# Reshaping a nanobody against Stage 0 sporulation protein A

A helical glutamate stood out in the modelled site on Stage 0 sporulation protein A from Blautia, for the nanobody's first two binding loops, CDR1 and CDR2, converged on it. The structures here, like every gain, loss and tie, were estimated by computation rather than measured.

The target sequence was: MNTVLLMRKFGITTRYQGYFFLPEAIDLAIKQYGNCMKITKDIYPVISRRYGISTKRIERNIRTVIEKAWENNQALMEEIAGEELTTSPSNGQFIDIVTYWLMEKGGDAYLEESIKDQ

The starting nanobody was: QVQLVESGGGLVQAGGSLRLSCAASGFTYRIIVTYWYRQAPGKEREWVAAITHRGGITRYADSVKGRFTISRDNAKNTVYLQMNSLKPEDTAVYYCNVFVVSPPSILGDYWGQGTQVTVSA

Co-folded model of the target and the binder:
Amino acid sequence: MNTVLLMRKFGITTRYQGYFFLPEAIDLAIKQYGNCMKITKDIYPVISRRYGISTKRIERNIRTVIEKAWENNQALMEEIAGEELTTSPSNGQFIDIVTYWLMEKGGDAYLEESIKDQ
Amino acid sequence: QVQLVESGGGLVQAGGSLRLSCAASGFTYRIIVTYWYRQAPGKEREWVAAITHRGGITRYADSVKGRFTISRDNAKNTVYLQMNSLKPEDTAVYYCNVFVVSPPSILGDYWGQGTQVTVSA
Repeated sequence: MNTVLLMRKFGITTRYQGYFFLPEAIDLAIKQYGNCMKITKDIYPVISRRYGISTKRIERNIRTVIEKAWENNQALMEEIAGEELTTSPSNGQFIDIVTYWLMEKGGDAYLEESIKDQ
Repeated sequence: QVQLVESGGGLVQAGGSLRLSCAASGFTYRIIVTYWYRQAPGKEREWVAAITHRGGITRYADSVKGRFTISRDNAKNTVYLQMNSLKPEDTAVYYCNVFVVSPPSILGDYWGQGTQVTVSA
């Protein structure tokens, strides 16, 4: 649910096949957070089997929506990355920074900042 | 529940200036990015500007670069849009939008009700 809202905030709509693939890729990365994970071994094949689409097409469709997310909402991508970016991240880079942000920065950083304001 | 109150809209002649404000209040949350959008009659809502929480990175639509400045006053929990050199094509309802996070990593997307900006020739 939160991953789909993130896609919508990046301006990604259902007209892109990657709208369905990228949230699942991130959810897979979250489930394996802290483990060694390879996108070509652990992510693309799982999505490929579920949708009956080649891993090459999964990669391309995910790349397309990441490039659109960069074009649509660079500020959000830079906030999640924690730095200014000069180019759109790769599929692996995007999934890594979003997964890290959701697991480490999104919620827990909020609690620490609230405590400081006391 | 996040509440947003926009203010500062009005009628102004071309070449004039306005400053919009967006004051945020509500439940415990952290704002990730604040945006300004606008919507002219009969047109789709379009993005205008954004400011990030972490680094104060600002980004602007090409149509407003050099004329509009987004800023944040943390003491007032308020984001501003300074609009200079206004043109009739800037006429629209301006919406404040915040993307927020609350524990445990729950995302939220909240919109103000909008403030009218009208730029006469």

That glutamate was target E79, with residues numbered sequentially along each chain rather than by an antibody scheme. Each variant was made from, and compared with, the best design up to that point, called the parent sequence.

1. N97→T/D109→S changed two CDR3 residues that met target K9, the first through a hydrogen bond and the second through a salt bridge. The predicted outcome was a large loss of binding, and the nanobody could not be placed reliably. The shorter, uncharged side chains probably served the lysine poorly.

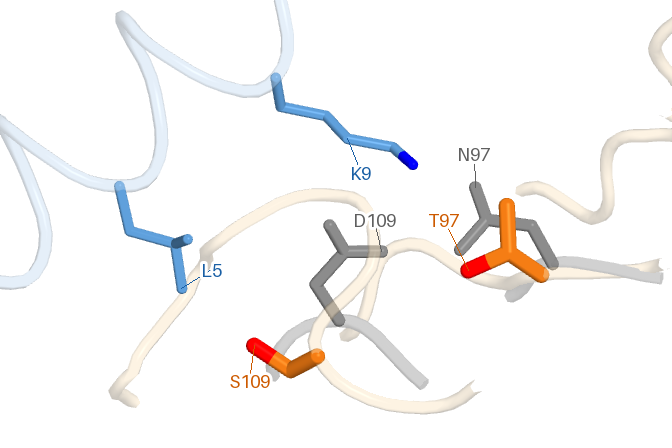
Binder N97→T/D109→S is overlaid on the parent pose near target L5 and K9, with old side chains gray, new ones orange and target residues blue. Only one of the repeated predictions is pictured each time, with dashes for its possible hydrogen bonds; the discussion ignores those that don't recur across predictions.

2. In F99→Y/P103→F, the original phenylalanine lay against target L5, L6, K9 and L76, and the proline against target L111. This variant was predicted to bind far less avidly than the parent sequence. No dependable structure emerged, but a hydroxyl among leucines or extra bulk at binder position 103 could have been responsible.

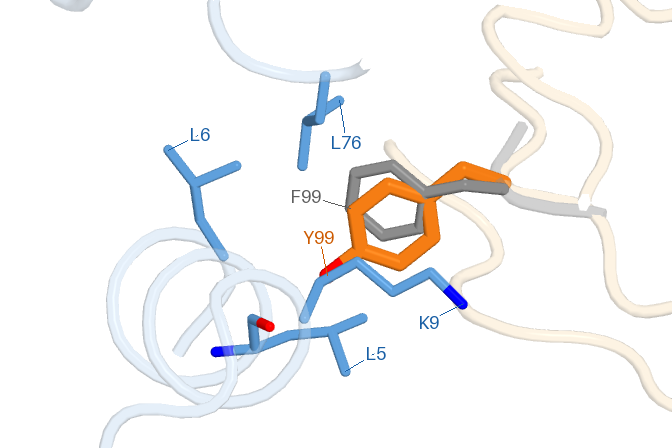
Binder F99→Y is overlaid on the parent pose among target L5, L6, K9 and L76.

3. R59→Y/I106→L replaced a CDR2 arginine that formed salt bridges with target E78 and E84, and a CDR3 isoleucine that grazed target N2. With these replacements, the binder was expected to bind less tightly. The tyrosine rested on target Q74 and A75 and hydrogen-bonded to E78, while the leucine still only grazed N2. Losing the salt bridges probably mattered, and other binder residues also gave up contacts with target E78 and E79.

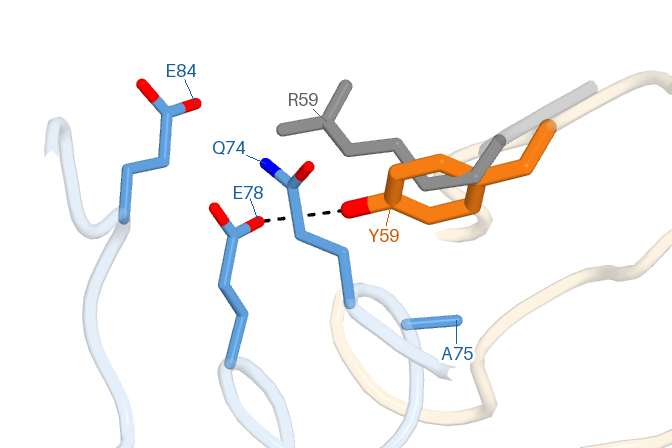
Binder R59→Y appears with target Q74, A75, E78 and E84.

4. T28→W/V33→Q altered CDR1, where the threonine had no steady partner and the valine nestled against target A75, L76 and E79. Once both were made, the computed interaction was severely undermined, leaving no clear pose. A longer, polar glutamine may have suited that snug spot badly, though the tryptophan could also have contributed.

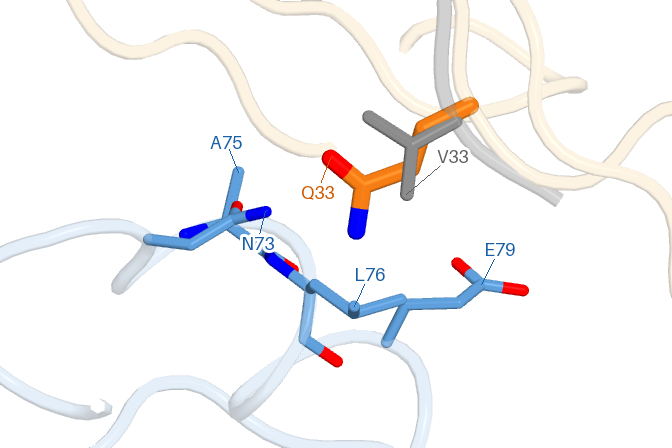
Binder V33→Q is superimposed near target N73, A75, L76 and E79.

5. R30→M/L107→F exchanged a CDR1 arginine lying on target Y110 and a CDR3 leucine touching target N2 and W101. The modelled outcome was a steep loss of binding, with no trustworthy placement. Perhaps the rigid ring did not fit where leucine had, or perhaps the arginine was missed.

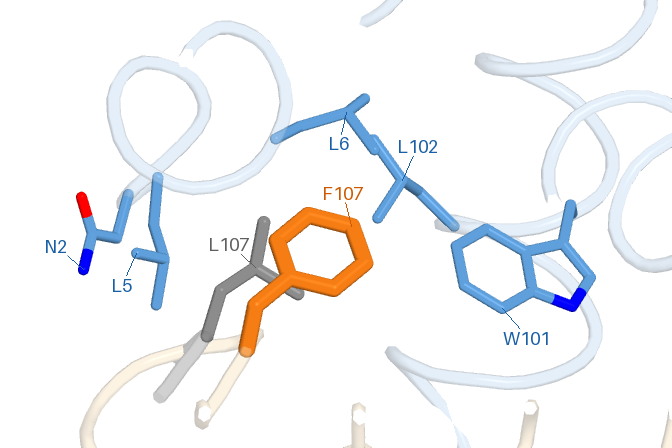
Binder L107→F appears with target N2, L5, L6, W101 and L102.

6. Y29→R/I57→D involved a CDR1 tyrosine without a lasting contact and a CDR2 isoleucine resting on target E78 and E84. The variant was predicted to bind much less avidly. Its geometry was uncertain, but an aspartate beside those glutamates would plausibly have been repelled.

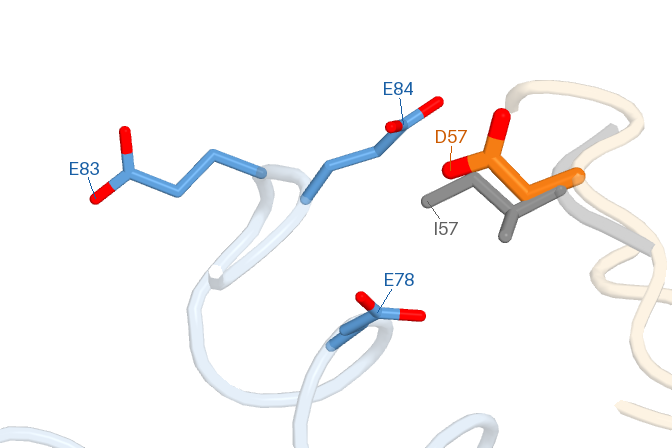
Binder I57→D is overlaid beside target E78, E83 and E84.

7. F99→G/L107→R replaced the ring among target L5, L6, K9 and L76, along with the leucine beside target N2 and W101. With this pair, the binder was expected to bind far less tightly, and it found no convincing orientation. Stripping away the ring while adding a charge probably spoiled the nonpolar packing of CDR3.

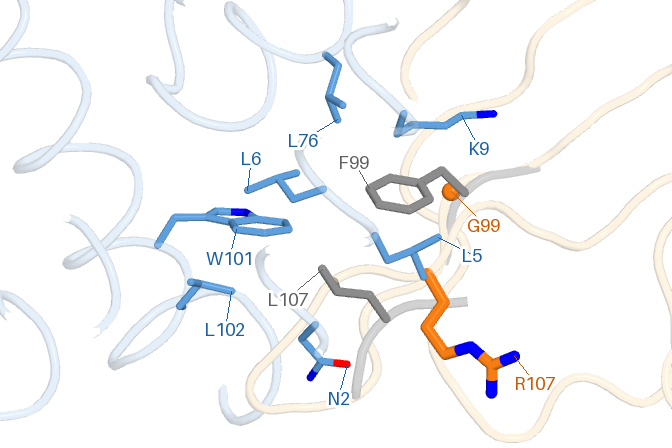
Binder F99→G/L107→R is superimposed near target N2, L5, L6, L76 and W101.

8. Y29→R/R54→K paired the CDR1 replacement from variant 6 with a change to a CDR2 arginine that hydrogen-bonded to target E79 and sat near the like charge of target K105. Once these were made, the predicted interaction was badly weakened, and the pose was unresolved. Lysine may have lacked arginine's hydrogen-bonding reach, although Y29→R, common to both variants, was equally suspect.

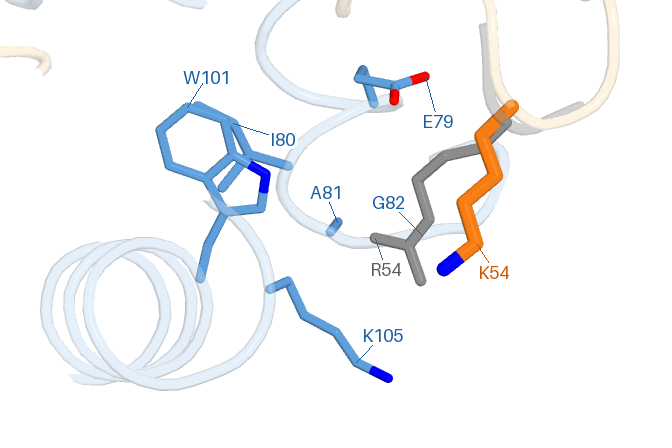
Binder R54→K is overlaid near target E79, I80, G82 and K105.

9. R30→Q/I57→V changed the arginine against target Y110 and the isoleucine against target E78 and E84. The computed outcome was a large loss of binding. With no reliable structure, the contacts could not explain why such modest changes cost so much.

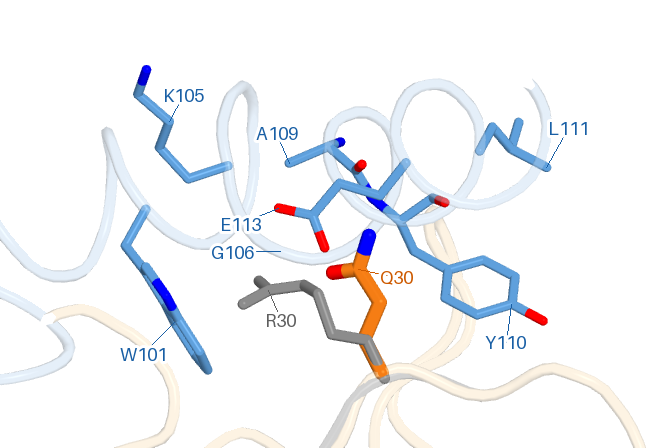
Binder R30→Q is superimposed near target W101, K105, Y110 and E113.

10. I32→V/P103→S altered a CDR1 isoleucine touching target E79 and W101, and the CDR3 proline on target L111. This variant was predicted to bind more avidly, and it became the parent sequence. The valine kept both partners and added target Y110, which also gained a hydrogen bond from binder R54, while the serine merely brushed target D108. A smaller side chain or a freer loop may have let the surfaces settle together.

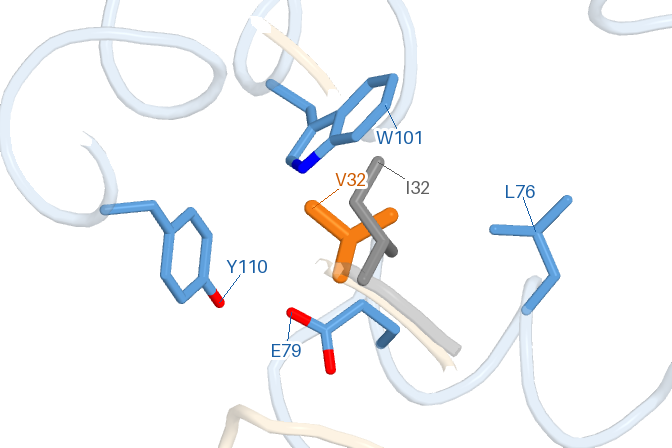
Binder I32→V appears with target L76, E79, W101 and Y110.

11. H53→L/F99→W replaced a CDR2 histidine whose backbone hydrogen-bonded to target E79, and the phenylalanine among the target's leucines. With both in place, the binder was expected to bind much less tightly, and no firm pose emerged. Tryptophan may have been too large for that patch, though the new leucine's effect could not be separated.

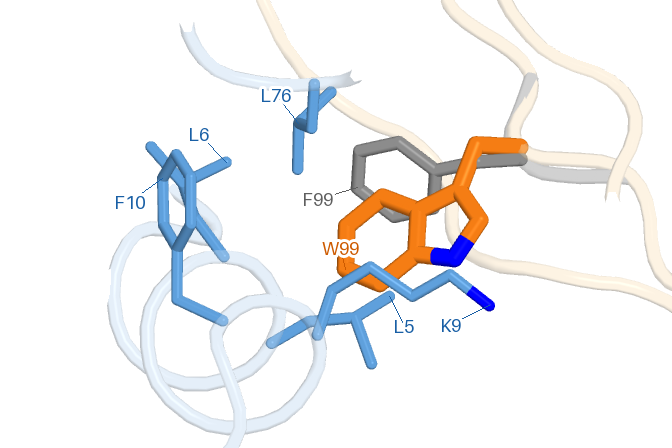
Binder F99→W is overlaid among target L5, L6, K9, F10 and L76.

12. G26→S/Y29→T fell in CDR1, where the glycine skimmed target Q118 and the tyrosine's backbone now hydrogen-bonded to target S114. Once they were made, the modelled interaction was sharply undermined, with no secure placement. Those light contacts hardly explained it, although a change in loop shape might have.

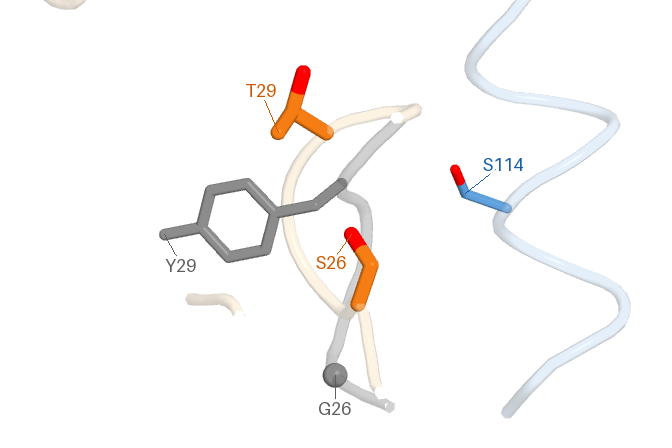
Binder G26→S/Y29→T is superimposed near target S114.

13. Y35→F/F99→M changed a CDR1 tyrosine that leaned on target K9 and hydrogen-bonded to N73, together with the ring on the target's leucine patch. The predicted outcome was a heavy loss of binding, and the arrangement was indeterminate. The missing hydroxyl, or the trade of a flat ring for a flexible chain, could have accounted for it.

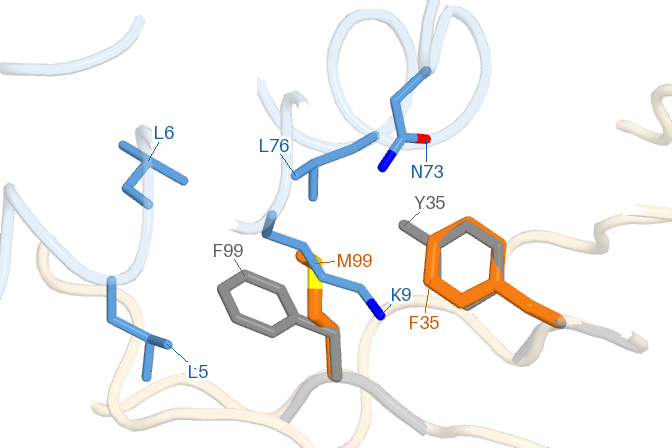
Binder Y35→F/F99→M is overlaid near target L5, L6, K9, N73 and L76.

14. I57→E/S105→T replaced the isoleucine now spanning target E78, E83 and E84, and a CDR3 serine in faint contact with target M1 and L102. The variant was computed to bind far less avidly, and it lacked a credible pose. As with aspartate, charge repulsion at binder position 57 was a reasonable guess.

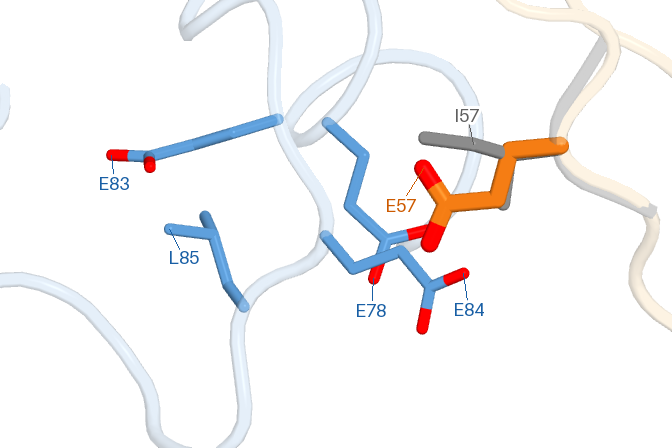
Binder I57→E is superimposed beside target E78, E83, E84 and L85.

15. H53→S/V101→I changed the histidine whose backbone bonded to target E79, and a CDR3 valine that by then had no stable partner. With these replacements, the binder was expected to bind more tightly, and both entered the parent sequence. The serine kept the backbone bond and added a side-chain bond to target E79, while the isoleucine reached target W101 and K105. Either gain may have outweighed the contacts lost between binder R54 and target Y110.

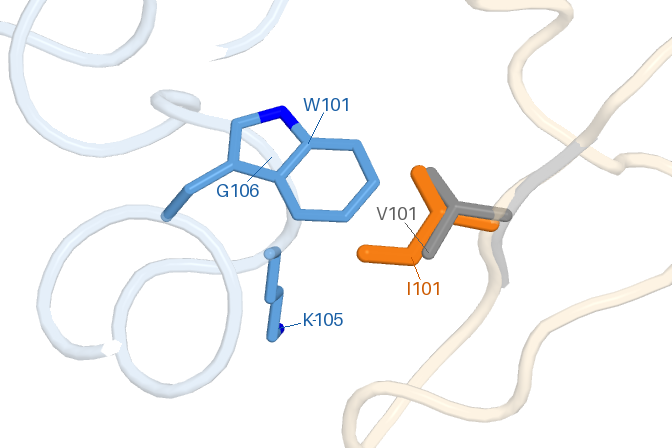
Binder V101→I appears with target W101, K105 and G106.

16. S53→Y/R59→S exchanged that serine at target E79 and the arginine that touched target Q74 and paired with E78 and E84. Once both were made, the computed interaction was greatly weakened, with no settled orientation. Removing the positive charge probably hurt, as in variant 3, and tyrosine may have crowded target E79.

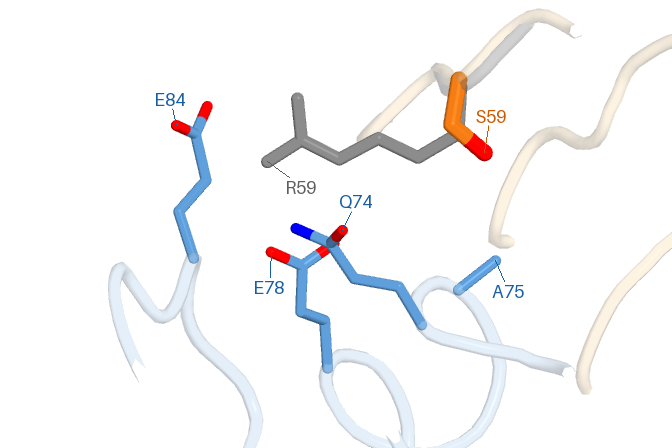
Binder R59→S is overlaid near target Q74, A75, E78 and E84.

17. G55→V/S105→G altered a CDR2 glycine with no regular contact and the serine now hydrogen-bonded to target N2 and L102. The predicted outcome was no real change in binding, so the parent sequence was kept. The valine brushed target G82, and the new glycine bonded backbone to backbone with target L102. These contacts perhaps offset small losses, including binder S53's side-chain bond to target E79 and binder R59's contact with target Q74.

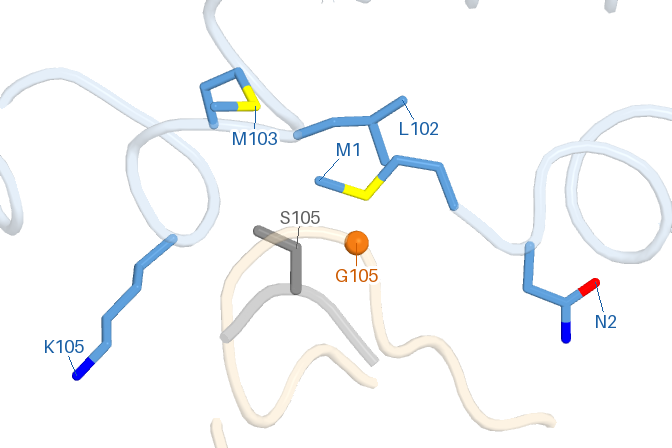
Binder S105→G appears with target M1, N2, L102, M103 and K105.

18. L107→E/D109→G replaced the leucine now surrounded by target N2, L5, L6, W101 and L102, and the aspartate paired with target K9. This variant was predicted to bind much less avidly, and it could not be positioned with confidence. A charge in nonpolar surroundings and a missing salt bridge were both plausible causes.

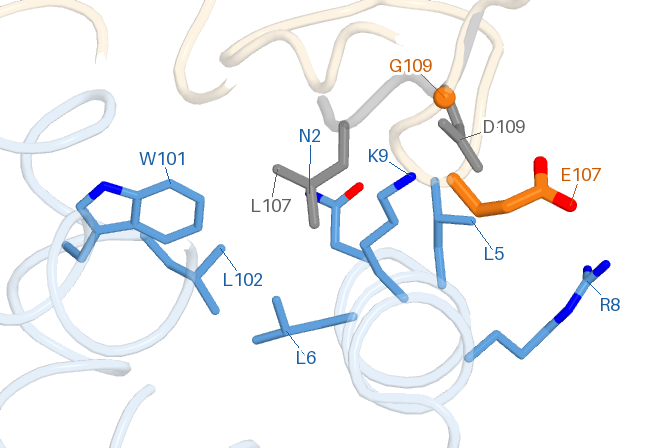
Binder L107→E/D109→G is superimposed near target L5, L6, K9, W101 and L102.

19. Y35→L/I57→V changed the tyrosine at target K9 and N73, and the isoleucine across target E78, E83 and E84. With this pair, the binder was expected to bind far less tightly, leaving its pose in doubt. Leucine could not supply the tyrosine's hydrogen bond, and valine, as in variant 9, may have been too short.

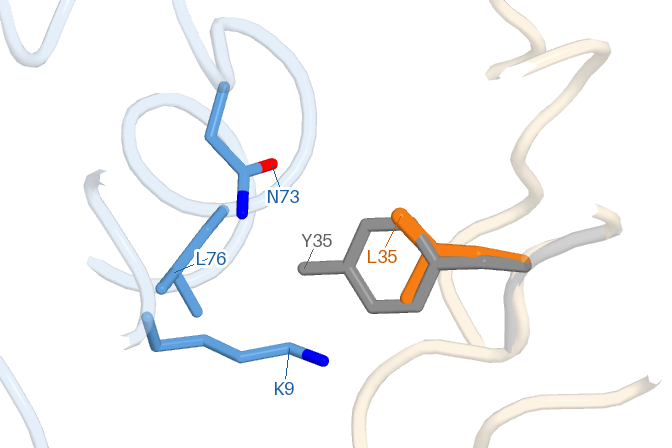
Binder Y35→L is overlaid near target K9, N73 and L76.

The best design overall was variant 15, which carried I32→V/H53→S/V101→I/P103→S. It was predicted to bind far better than the starting nanobody, through a confidently modelled interface.

Its sequence was: QVQLVESGGGLVQAGGSLRLSCAASGFTYRIVVTYWYRQAPGKEREWVAAITSRGGITRYADSVKGRFTISRDNAKNTVYLQMNSLKPEDTAVYYCNVFVISSPSILGDYWGQGTQVTVSA

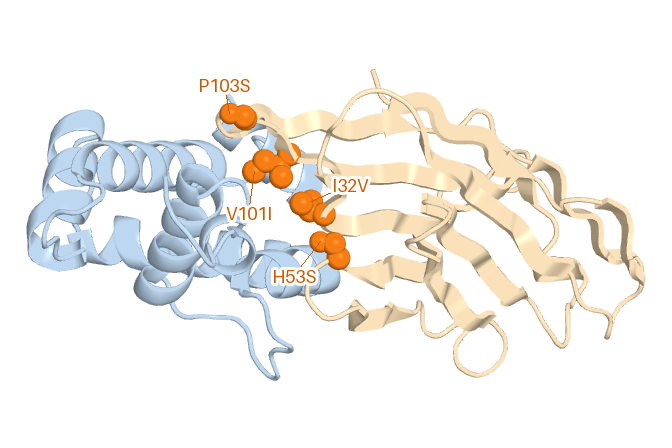
The whole final complex shows the target in pale blue and the binder in pale orange, with side chains that differ from the start as orange spheres.

Taken together, the predictions favored compact binder residues around target E79, namely V32, V33, T52 and S53, with R54 adding hydrogen bonds. At the acidic patch of target E78, E83 and E84, they favored the binder's uncharged I57 beside the positive R59. The target's leucines and W101 suited nonpolar binder residues F99, I101 and L107, while target K9 and N73 were served by binder Y35, N97 and the negative D109. Binder positions 55, 103 and 105 each accepted at least one replacement.

Because replacements always came in pairs, these preferences remained inferences. The predictions argued against acids at binder position 57, charges at 107, bulk at 53, and removal of the salt bridges at 59 and 109. They also favored leaving binder Y29, R30, Y35, I57 and F99 alone, since every variant that changed one of them was computed to bind far more weakly, even when the new side chain resembled the old.